The binder covered a surface near the C-terminus of a bacterial CMP/dCMP-type deaminase domain-containing protein, where helices, strands and loops presented hydrophobic side chains, exposed backbone and several charges. All structures and binding outcomes described here came from prediction, and none was measured.

Target sequence: MNISWDQYFINIAKQVATKSKDPSSQVGCVIVTKDNRPVSFGYNGFVAGCDEHHMTLERPMKYHLVIHAEMNALLFAERNVRGHKFYCTHGPCENCLKHLMQAGVGEIIYDSPGIIKERGTPEQKDAIKRLLLAKNIICRNLNGKSYLEEIF

Starting design, a 93-residue minibinder: SRRRRRERKDDEFAEKALKLIEEVARLPSTAKYARREKRALEEAYRERNMQTVTAWVRHAMFYIKVKLEEDPDNEFLRNKYREFERALEKYEQ

This is the structural model for those sequences.
Amino acid sequence: MNISWDQYFINIAKQVATKSKDPSSQVGCVIVTKDNRPVSFGYNGFVAGCDEHHMTLERPMKYHLVIHAEMNALLFAERNVRGHKFYCTHGPCENCLKHLMQAGVGEIIYDSPGIIKERGTPEQKDAIKRLLLAKNIICRNLNGKSYLEEIF
Amino acid sequence: SRRRRRERKDDEFAEKALKLIEEVARLPSTAKYARREKRALEEAYRERNMQTVTAWVRHAMFYIKVKLEEDPDNEFLRNKYREFERALEKYEQ
């Protein structure tokens, strides 16, 4: 009856994702402390406050214009993210993973391995492998499966 | 009680995982990785975060597989992989 904290925060990340205007990719993130206090959340979107008349969600241009949910969660955090839990609806790409690792998040928990599993290039998957084997951070799903296990 | 049995099962798994990663740390080529993972496992277990403990075990198994691709005849690492695998299977049964 009482859901786990992991499931609880993934559910919140899914609700956060619903604010994304991208019809094909709605990603949401929540950062919480180890004792489950809020730090930040983010969804994928254009630069905040921009004149969206000049923007597009058409491929491939959207990939140059849209800020990833993970990055928005990091950029809008008003307190230190170091050592905290990072919940995401989807597993991170190599670029977001680099930033999460540099920011010092303690753990990354995702619901779905996402586009990297289905469409990740060998280079992207290898970069993720190198990053996760080089540093002391776990990236896992709700059931304790590692991200490496799921994308390879 | 059901809670105490669960805690004993969790303890047995985590303690076995820590012993296995410590043994992996004795091999020079894997020592740096294994010592880092040992610290992460200890922290996750101290917090009773068994999903993270389980994920670290699977992460270690992946790492050992990578090392075995580089050194296919390493019987020590092959045996450690099997020990991690058996511990994980027992825990998840």
């Amino acid at each position: 009856m009482n859901i786990s904290w992991d499931q609880y925060f993934i559910n919140i990340a899914k609700q956060v994702a619903t604010k994304s205007k991208d019809p094909s990719s709605q990603v949401g993130c929540v950062i919480v402390t180890k004792d489950n206090r809020p730090v930040s959340f983010g969804y994928n979107g254009f630069v905040a406050g921009c004149d969206e008349h000049h923007m597009t969600l058409e491929r491939p241009m959207k990939y140059h214009l849209v800020i990833h949910a993970e990055m928005n969660a990091l950029l809008f955090a008003e307190r230190n993210v170091r050592g905290h839990k990072f919940y995401c609806t989807h597993g991170p790409c190599e670029n977001c993973l680099k930033h999460l690792m540099q920011a010092g998040v303690g753990e990354i928990i995702y619901d779905s391995p996402g586009i990297i599993k289905e469409r990740g290039t060998p280079e992207q998957k290898d970069a993720i492998k190198r990053l996760l084997l080089a540093k002391n951070i776990i990236c896992r799903n709700l059931n304790g499966k590692s991200y490496l296990e799921e994308i390879f | 009680s059901r809670r105490r049995r669960r805690e004993r099962k969790d303890d047995e798994f985590a303690e076995k995982a820590l012993k296995l990663i410590e043994e992996v740390a004795r091999l020079p080529s894997t020592a740096k990785y294994a010592r880092r993972e040992k610290r992460a496992l200890e922290e996750a277990y101290r917090e009773r975060n068994m999903q993270t403990v389980t994920a670290w075990v699977r992460h270690a198994m992946f790492y050992i597989k990578v090392k075995l691709e580089e050194d296919p005849d390493n019987e020590f690492l092959r045996n450690k992989y099997r020990e991690f695998e058996r511990a994980l299977e027992k825990y998840e049964q």

The binder's third helix supplied most of the starting interface, running from target Arg140 and Gly144 across Ile138 to Leu133, Leu148 and Phe152. Its second helix reached target Leu133 and Lys34.

With asparagine in place of His59, in the third helix, predicted affinity was similar to that of the starting design. Histidine had hydrogen-bonded to the backbone of target Leu132 and rested against Leu133 and Ile138. Asparagine bonded to target Ser146 instead, and other binder residues gained packing, suggesting an even trade. The swap was not kept.

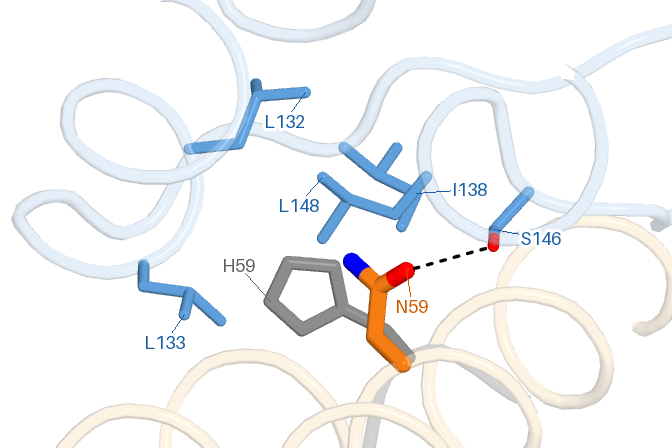
Asparagine (orange) in place of His59 (gray), with target Leu132, Leu133, Ile138 and Ser146 in blue. In every panel, a dashed line is a polar contact in that particular model; the text goes by what most predictions agree on, which may be fewer bonds.

Arginine in place of Thr54 and phenylalanine in place of Tyr63, both in the third helix, were together predicted to be favorable for binding. Threonine had only grazed target Gly144, whereas the longer arginine hydrogen-bonded to the backbone of Asn143. Phenylalanine lay against target Leu133 as tyrosine had. Neither swap could be credited alone, and both were carried forward.

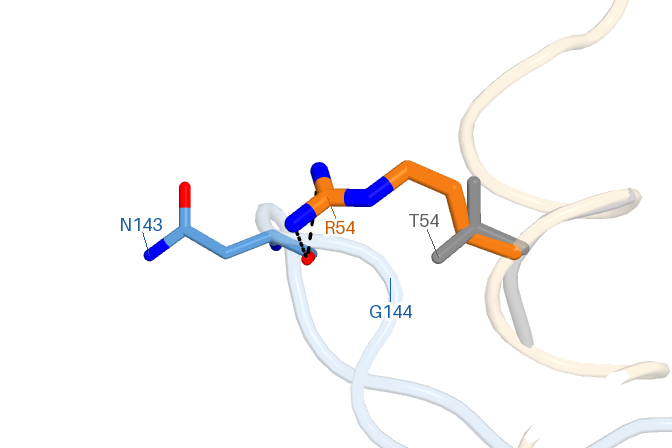
Arginine in place of Thr54, beside target Asn143 and Gly144.

For the variant with lysine in place of Gln51, early in the third helix, predicted affinity decreased from the best design so far. A hydrogen bond to the backbone of target Gly144 gave way to one with that of Leu142, and lysine lay against Arg140. The neighboring positive charges may have repelled each other. Gln51 stayed.

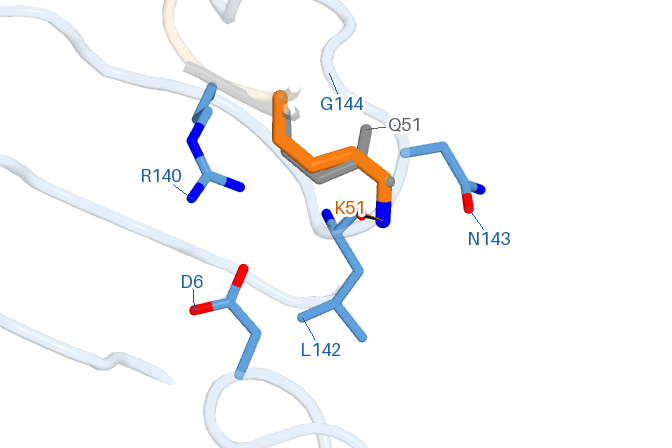
Lysine in place of Gln51, with target Arg140, Leu142, Asn143 and Gly144.

Threonine in place of Glu37, in the second helix, combined with asparagine in place of His59, appeared to improve predicted binding. Both side chains at position 37 merely brushed target Asn136. Asn59 again traded the bond to target Leu132 for one to Ser146, this time keeping contact with Ile138, and binder Asn49 gained a hydrogen bond to target Arg140. Since Asn59 alone had been neutral in an earlier background, the gain may have come from Thr37 or from the combination. Both were kept.

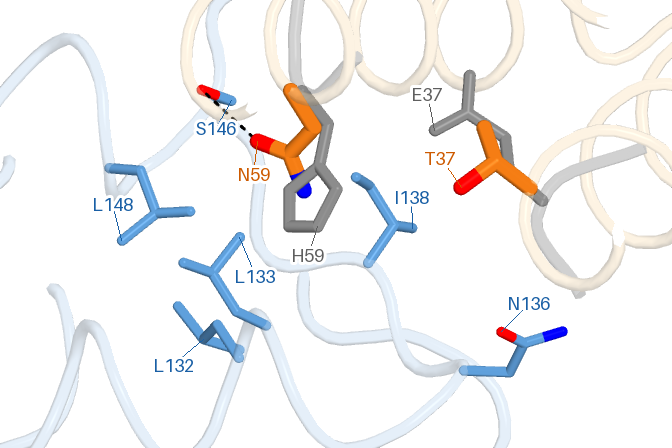
Asparagine in place of His59 and threonine in place of Glu37, with target Leu132, Asn136, Ile138 and Ser146.

With valine in place of Ala55 and arginine in place of Asn59, both in the third helix, modelled affinity was far lower than for the best design so far. Valine still met target Ile138, Arg140 and Gly144 but lost alanine's backbone-to-backbone hydrogen bond with Gly144. Arginine left target Ser146 for the backbone of Leu132 and Ile137, and the salt bridges to target Lys34 disappeared. Added bulk at either position may have displaced the binder, and both swaps were dropped.

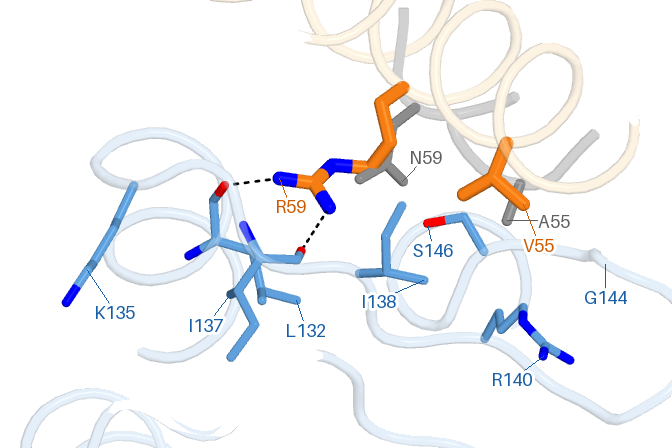
Arginine in place of Asn59 and valine in place of Ala55, with target Leu132, Ile137, Ile138, Arg140 and Gly144.

Glycine in place of Arg58, in the third helix, was computed to be favorable for binding. It gave up arginine's packing against target Lys145 and salt bridge with Glu149. However, binder Arg54 left target Asn143 to pair with Glu149, binder Ala55 gained contact with target Ser146, and binder Arg36 bonded to the backbone of target Ala134. Glycine usually destabilizes helices, but removing a long side chain may have let its neighbors fit better. The swap was carried forward.

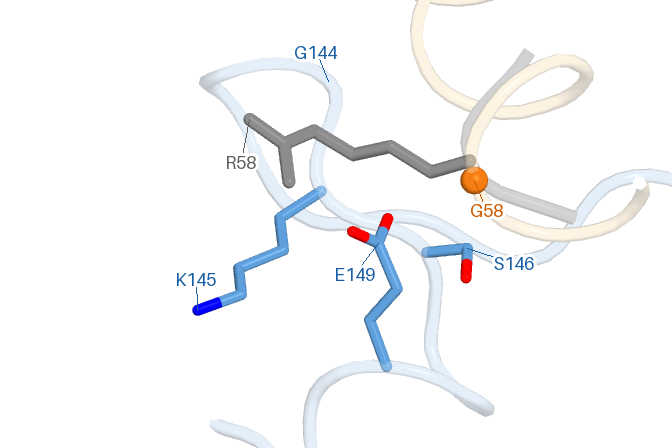
Glycine in place of Arg58, with target Lys145, Ser146 and Glu149.

Predicted affinity was maintained with serine in place of Arg36, in the second helix, and asparagine in place of Gln51. Serine lost arginine's hydrogen bonds to the backbone of target Leu133 and Ala134 but engaged Asn136 more fully. Asparagine bonded to the backbone of target Leu142 rather than Gly144. These polar exchanges seemed to balance, and neither was adopted.

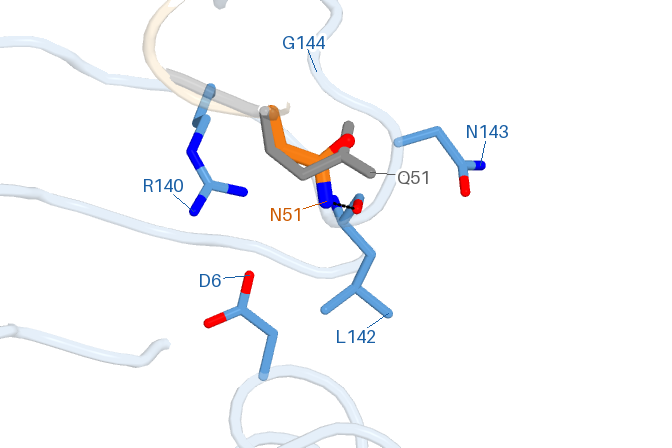
Asparagine in place of Gln51, with target Arg140, Leu142, Asn143 and Gly144.

Asparagine in place of Thr37 appeared to have essentially no effect on predicted binding. Each small polar side chain made only glancing contact with target Asn136, as might be expected at the rim of an interface. Thr37 stayed.

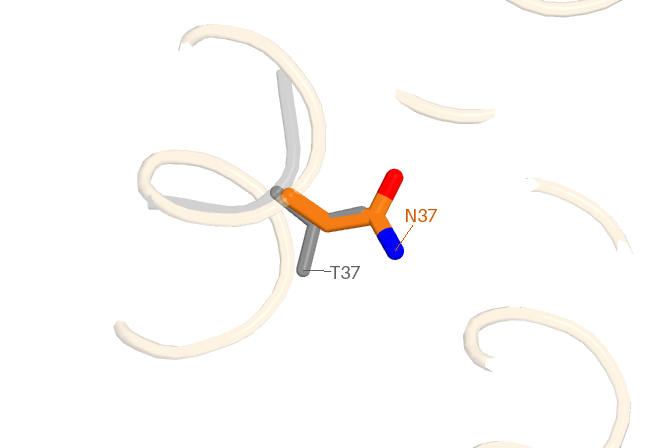
Asparagine in place of Thr37, with no target residue near enough to be drawn.

With glutamate in place of Ala55, predicted affinity was far lower than for the best design so far. Glutamate preserved the backbone bond to target Gly144 and added a hydrogen bond to the backbone of Cys139, but the second helix lost links to target Ala134 and Lys34. Taken with the valine-containing variant, this suggested that the site between target Ile138, Arg140 and Ser146 had little room beyond a methyl group. Burying a charge may have added to the cost. Ala55 was retained.

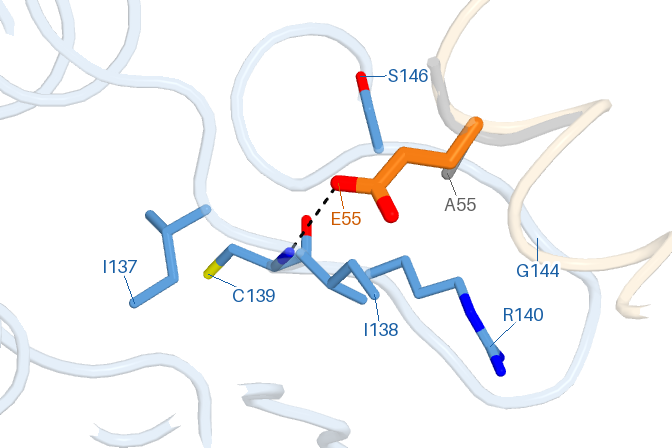
Glutamate in place of Ala55, with target Ile138, Cys139, Arg140, Gly144 and Ser146.

Lysine in place of Tyr33 in the second helix, with asparagine in place of Val66 in the third, was predicted to be unfavorable for binding. Tyrosine's packing against target Leu133 became a hydrogen bond to its backbone, while position 66 remained peripheral. Binder Arg36 lost its bonds to target Leu133 and Ala134, as did binder Asn49 to target Glu107. Reduced hydrophobic cover around Leu133 was a plausible cause, though the swaps were not separated. Neither was kept.

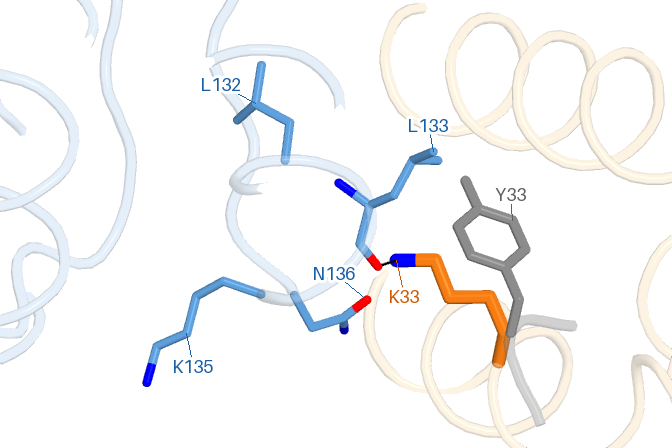
Lysine in place of Tyr33, with target Leu132, Leu133, Lys135 and Asn136.

The variant with tryptophan in place of Glu43, in the second helix, maintained its computed affinity. A salt bridge with target Lys34 was reduced to a faint contact, so that pairing seemed dispensable, perhaps because binder Glu47 also engaged the lysine. The best design so far was unchanged.

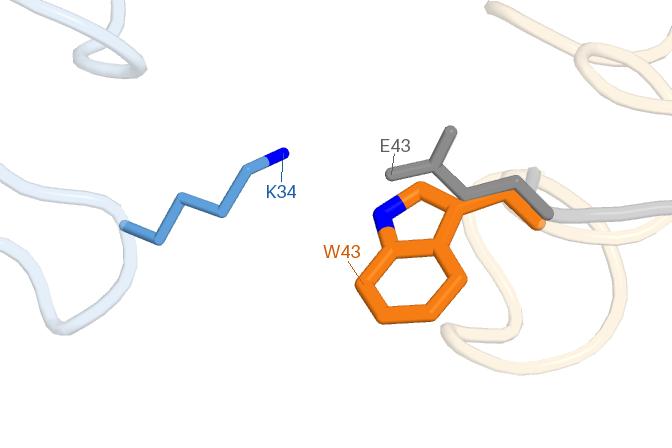
Tryptophan in place of Glu43, near target Lys34.

Aspartate in place of Asn49, in the loop before the third helix, appeared to leave predicted binding about the same. It formed a salt bridge with target Arg140 but put a negative charge beside Glu107, which lost its hydrogen bonds to binder positions 49 and 52. Gain and loss probably cancelled, and Asn49 stayed.

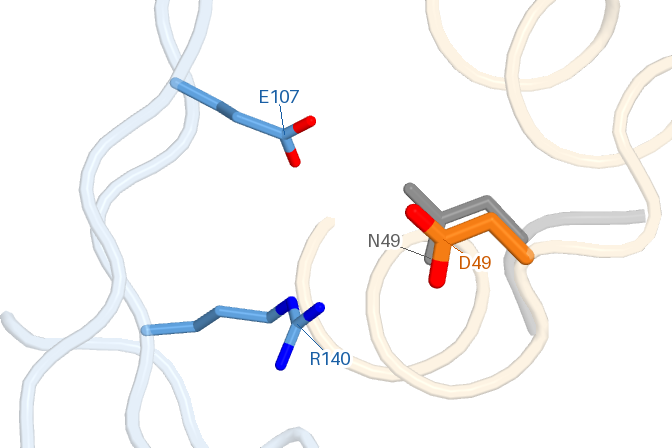
Aspartate in place of Asn49, with target Glu107 and Arg140.

With tyrosine in place of Arg36 and serine in place of Arg54, expected affinity was lower than for the best design so far. Tyrosine leaned on target Asn136 without the hydrogen bonds arginine had made, and serine kept contact with target Gly144 but lost the salt bridge to Glu149. Because an earlier variant had tolerated losing Arg36, the missing salt bridge or tyrosine's bulk seemed the likelier cause. Both swaps were discarded.

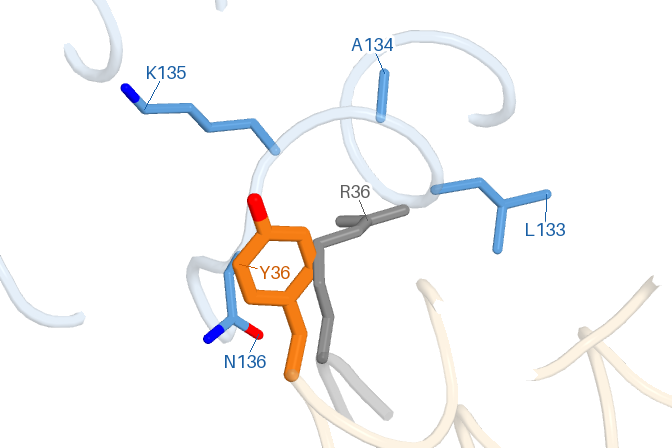
Tyrosine in place of Arg36, with target Leu133, Ala134, Lys135 and Asn136.

Leucine in place of Arg36 and methionine in place of Gln51 were together predicted to be neutral for binding. Leucine scarcely reached target Asn136, while methionine lay along target Arg140, Asn143 and Gly144. Both positions lost their hydrogen bonds, and the contacts did not clearly explain why this cost so little. Neither swap was adopted.

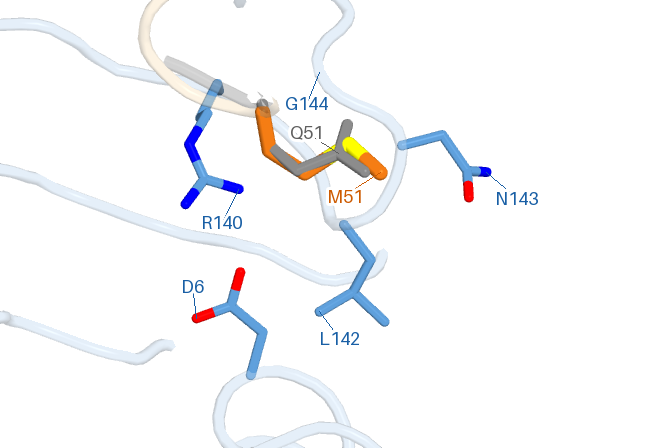
Methionine in place of Gln51, with target Arg140, Asn143 and Gly144.

Modelled affinity decreased with aspartate in place of Glu43 and, in the third helix, tyrosine in place of Trp56. The shorter aspartate no longer reached target Lys34. Tyrosine bonded to the backbone of target Asn136 but covered only Ile138, whereas tryptophan had spanned Asn136 to Ile138. Since losing the Glu43 salt bridge had been tolerated, the smaller ring was the likelier cause. Neither swap was kept.

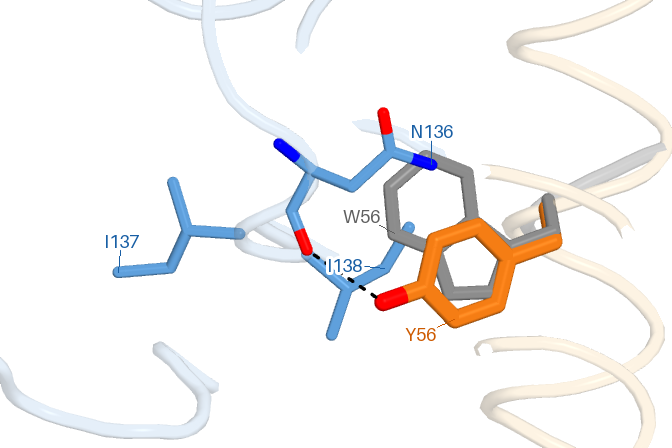
Tyrosine in place of Trp56, with target Asn136, Ile137 and Ile138.

Alanine in place of Gln51 appeared to have little effect on predicted binding. Alanine still touched target Arg140 but gave up contact with Asn143 and the hydrogen bond to Gly144, implying that those interactions contributed little. Gln51 stayed.

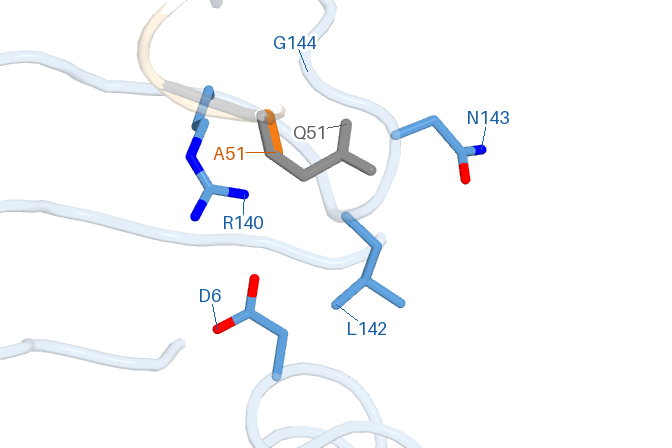
Alanine in place of Gln51, with target Arg140, Asn143 and Gly144.

The best design overall carried Thr37, Arg54, Gly58, Asn59 and Phe63. It was predicted to bind far better than the starting design, with a confidently modelled interface.

Final design: SRRRRRERKDDEFAEKALKLIEEVARLPSTAKYARRTKRALEEAYRERNMQTVRAWVGNAMFFIKVKLEEDPDNEFLRNKYREFERALEKYEQ

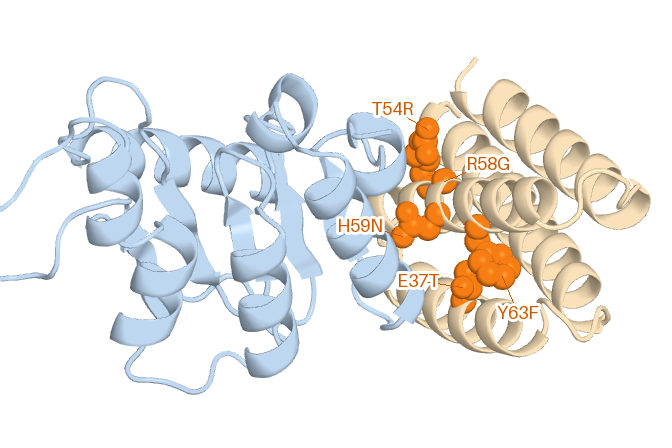
The final complex, with the target in pale blue, the binder in pale orange and the changed side chains as orange spheres.

The predictions favored an interface carried by the binder's third helix: a small Ala55 against target Ile138 and Gly144, a broad Trp56 over target Asn136 to Ile138, and a short polar Asn59 bonded to target Ser146. They also favored glycine at binder position 58, with Arg54 reaching target Glu149. Aromatic binder residues 33, 62 and 63 covered target Leu133, while polar Asn49 and Thr52 engaged target Glu107. Binder positions 36, 37, 43 and 51 tolerated some variation. The predictions disfavored glutamate at 55 and lysine at 51; paired swaps also cautioned against bulk at 55 or 59 and against losing Tyr33, Arg54 or Trp56.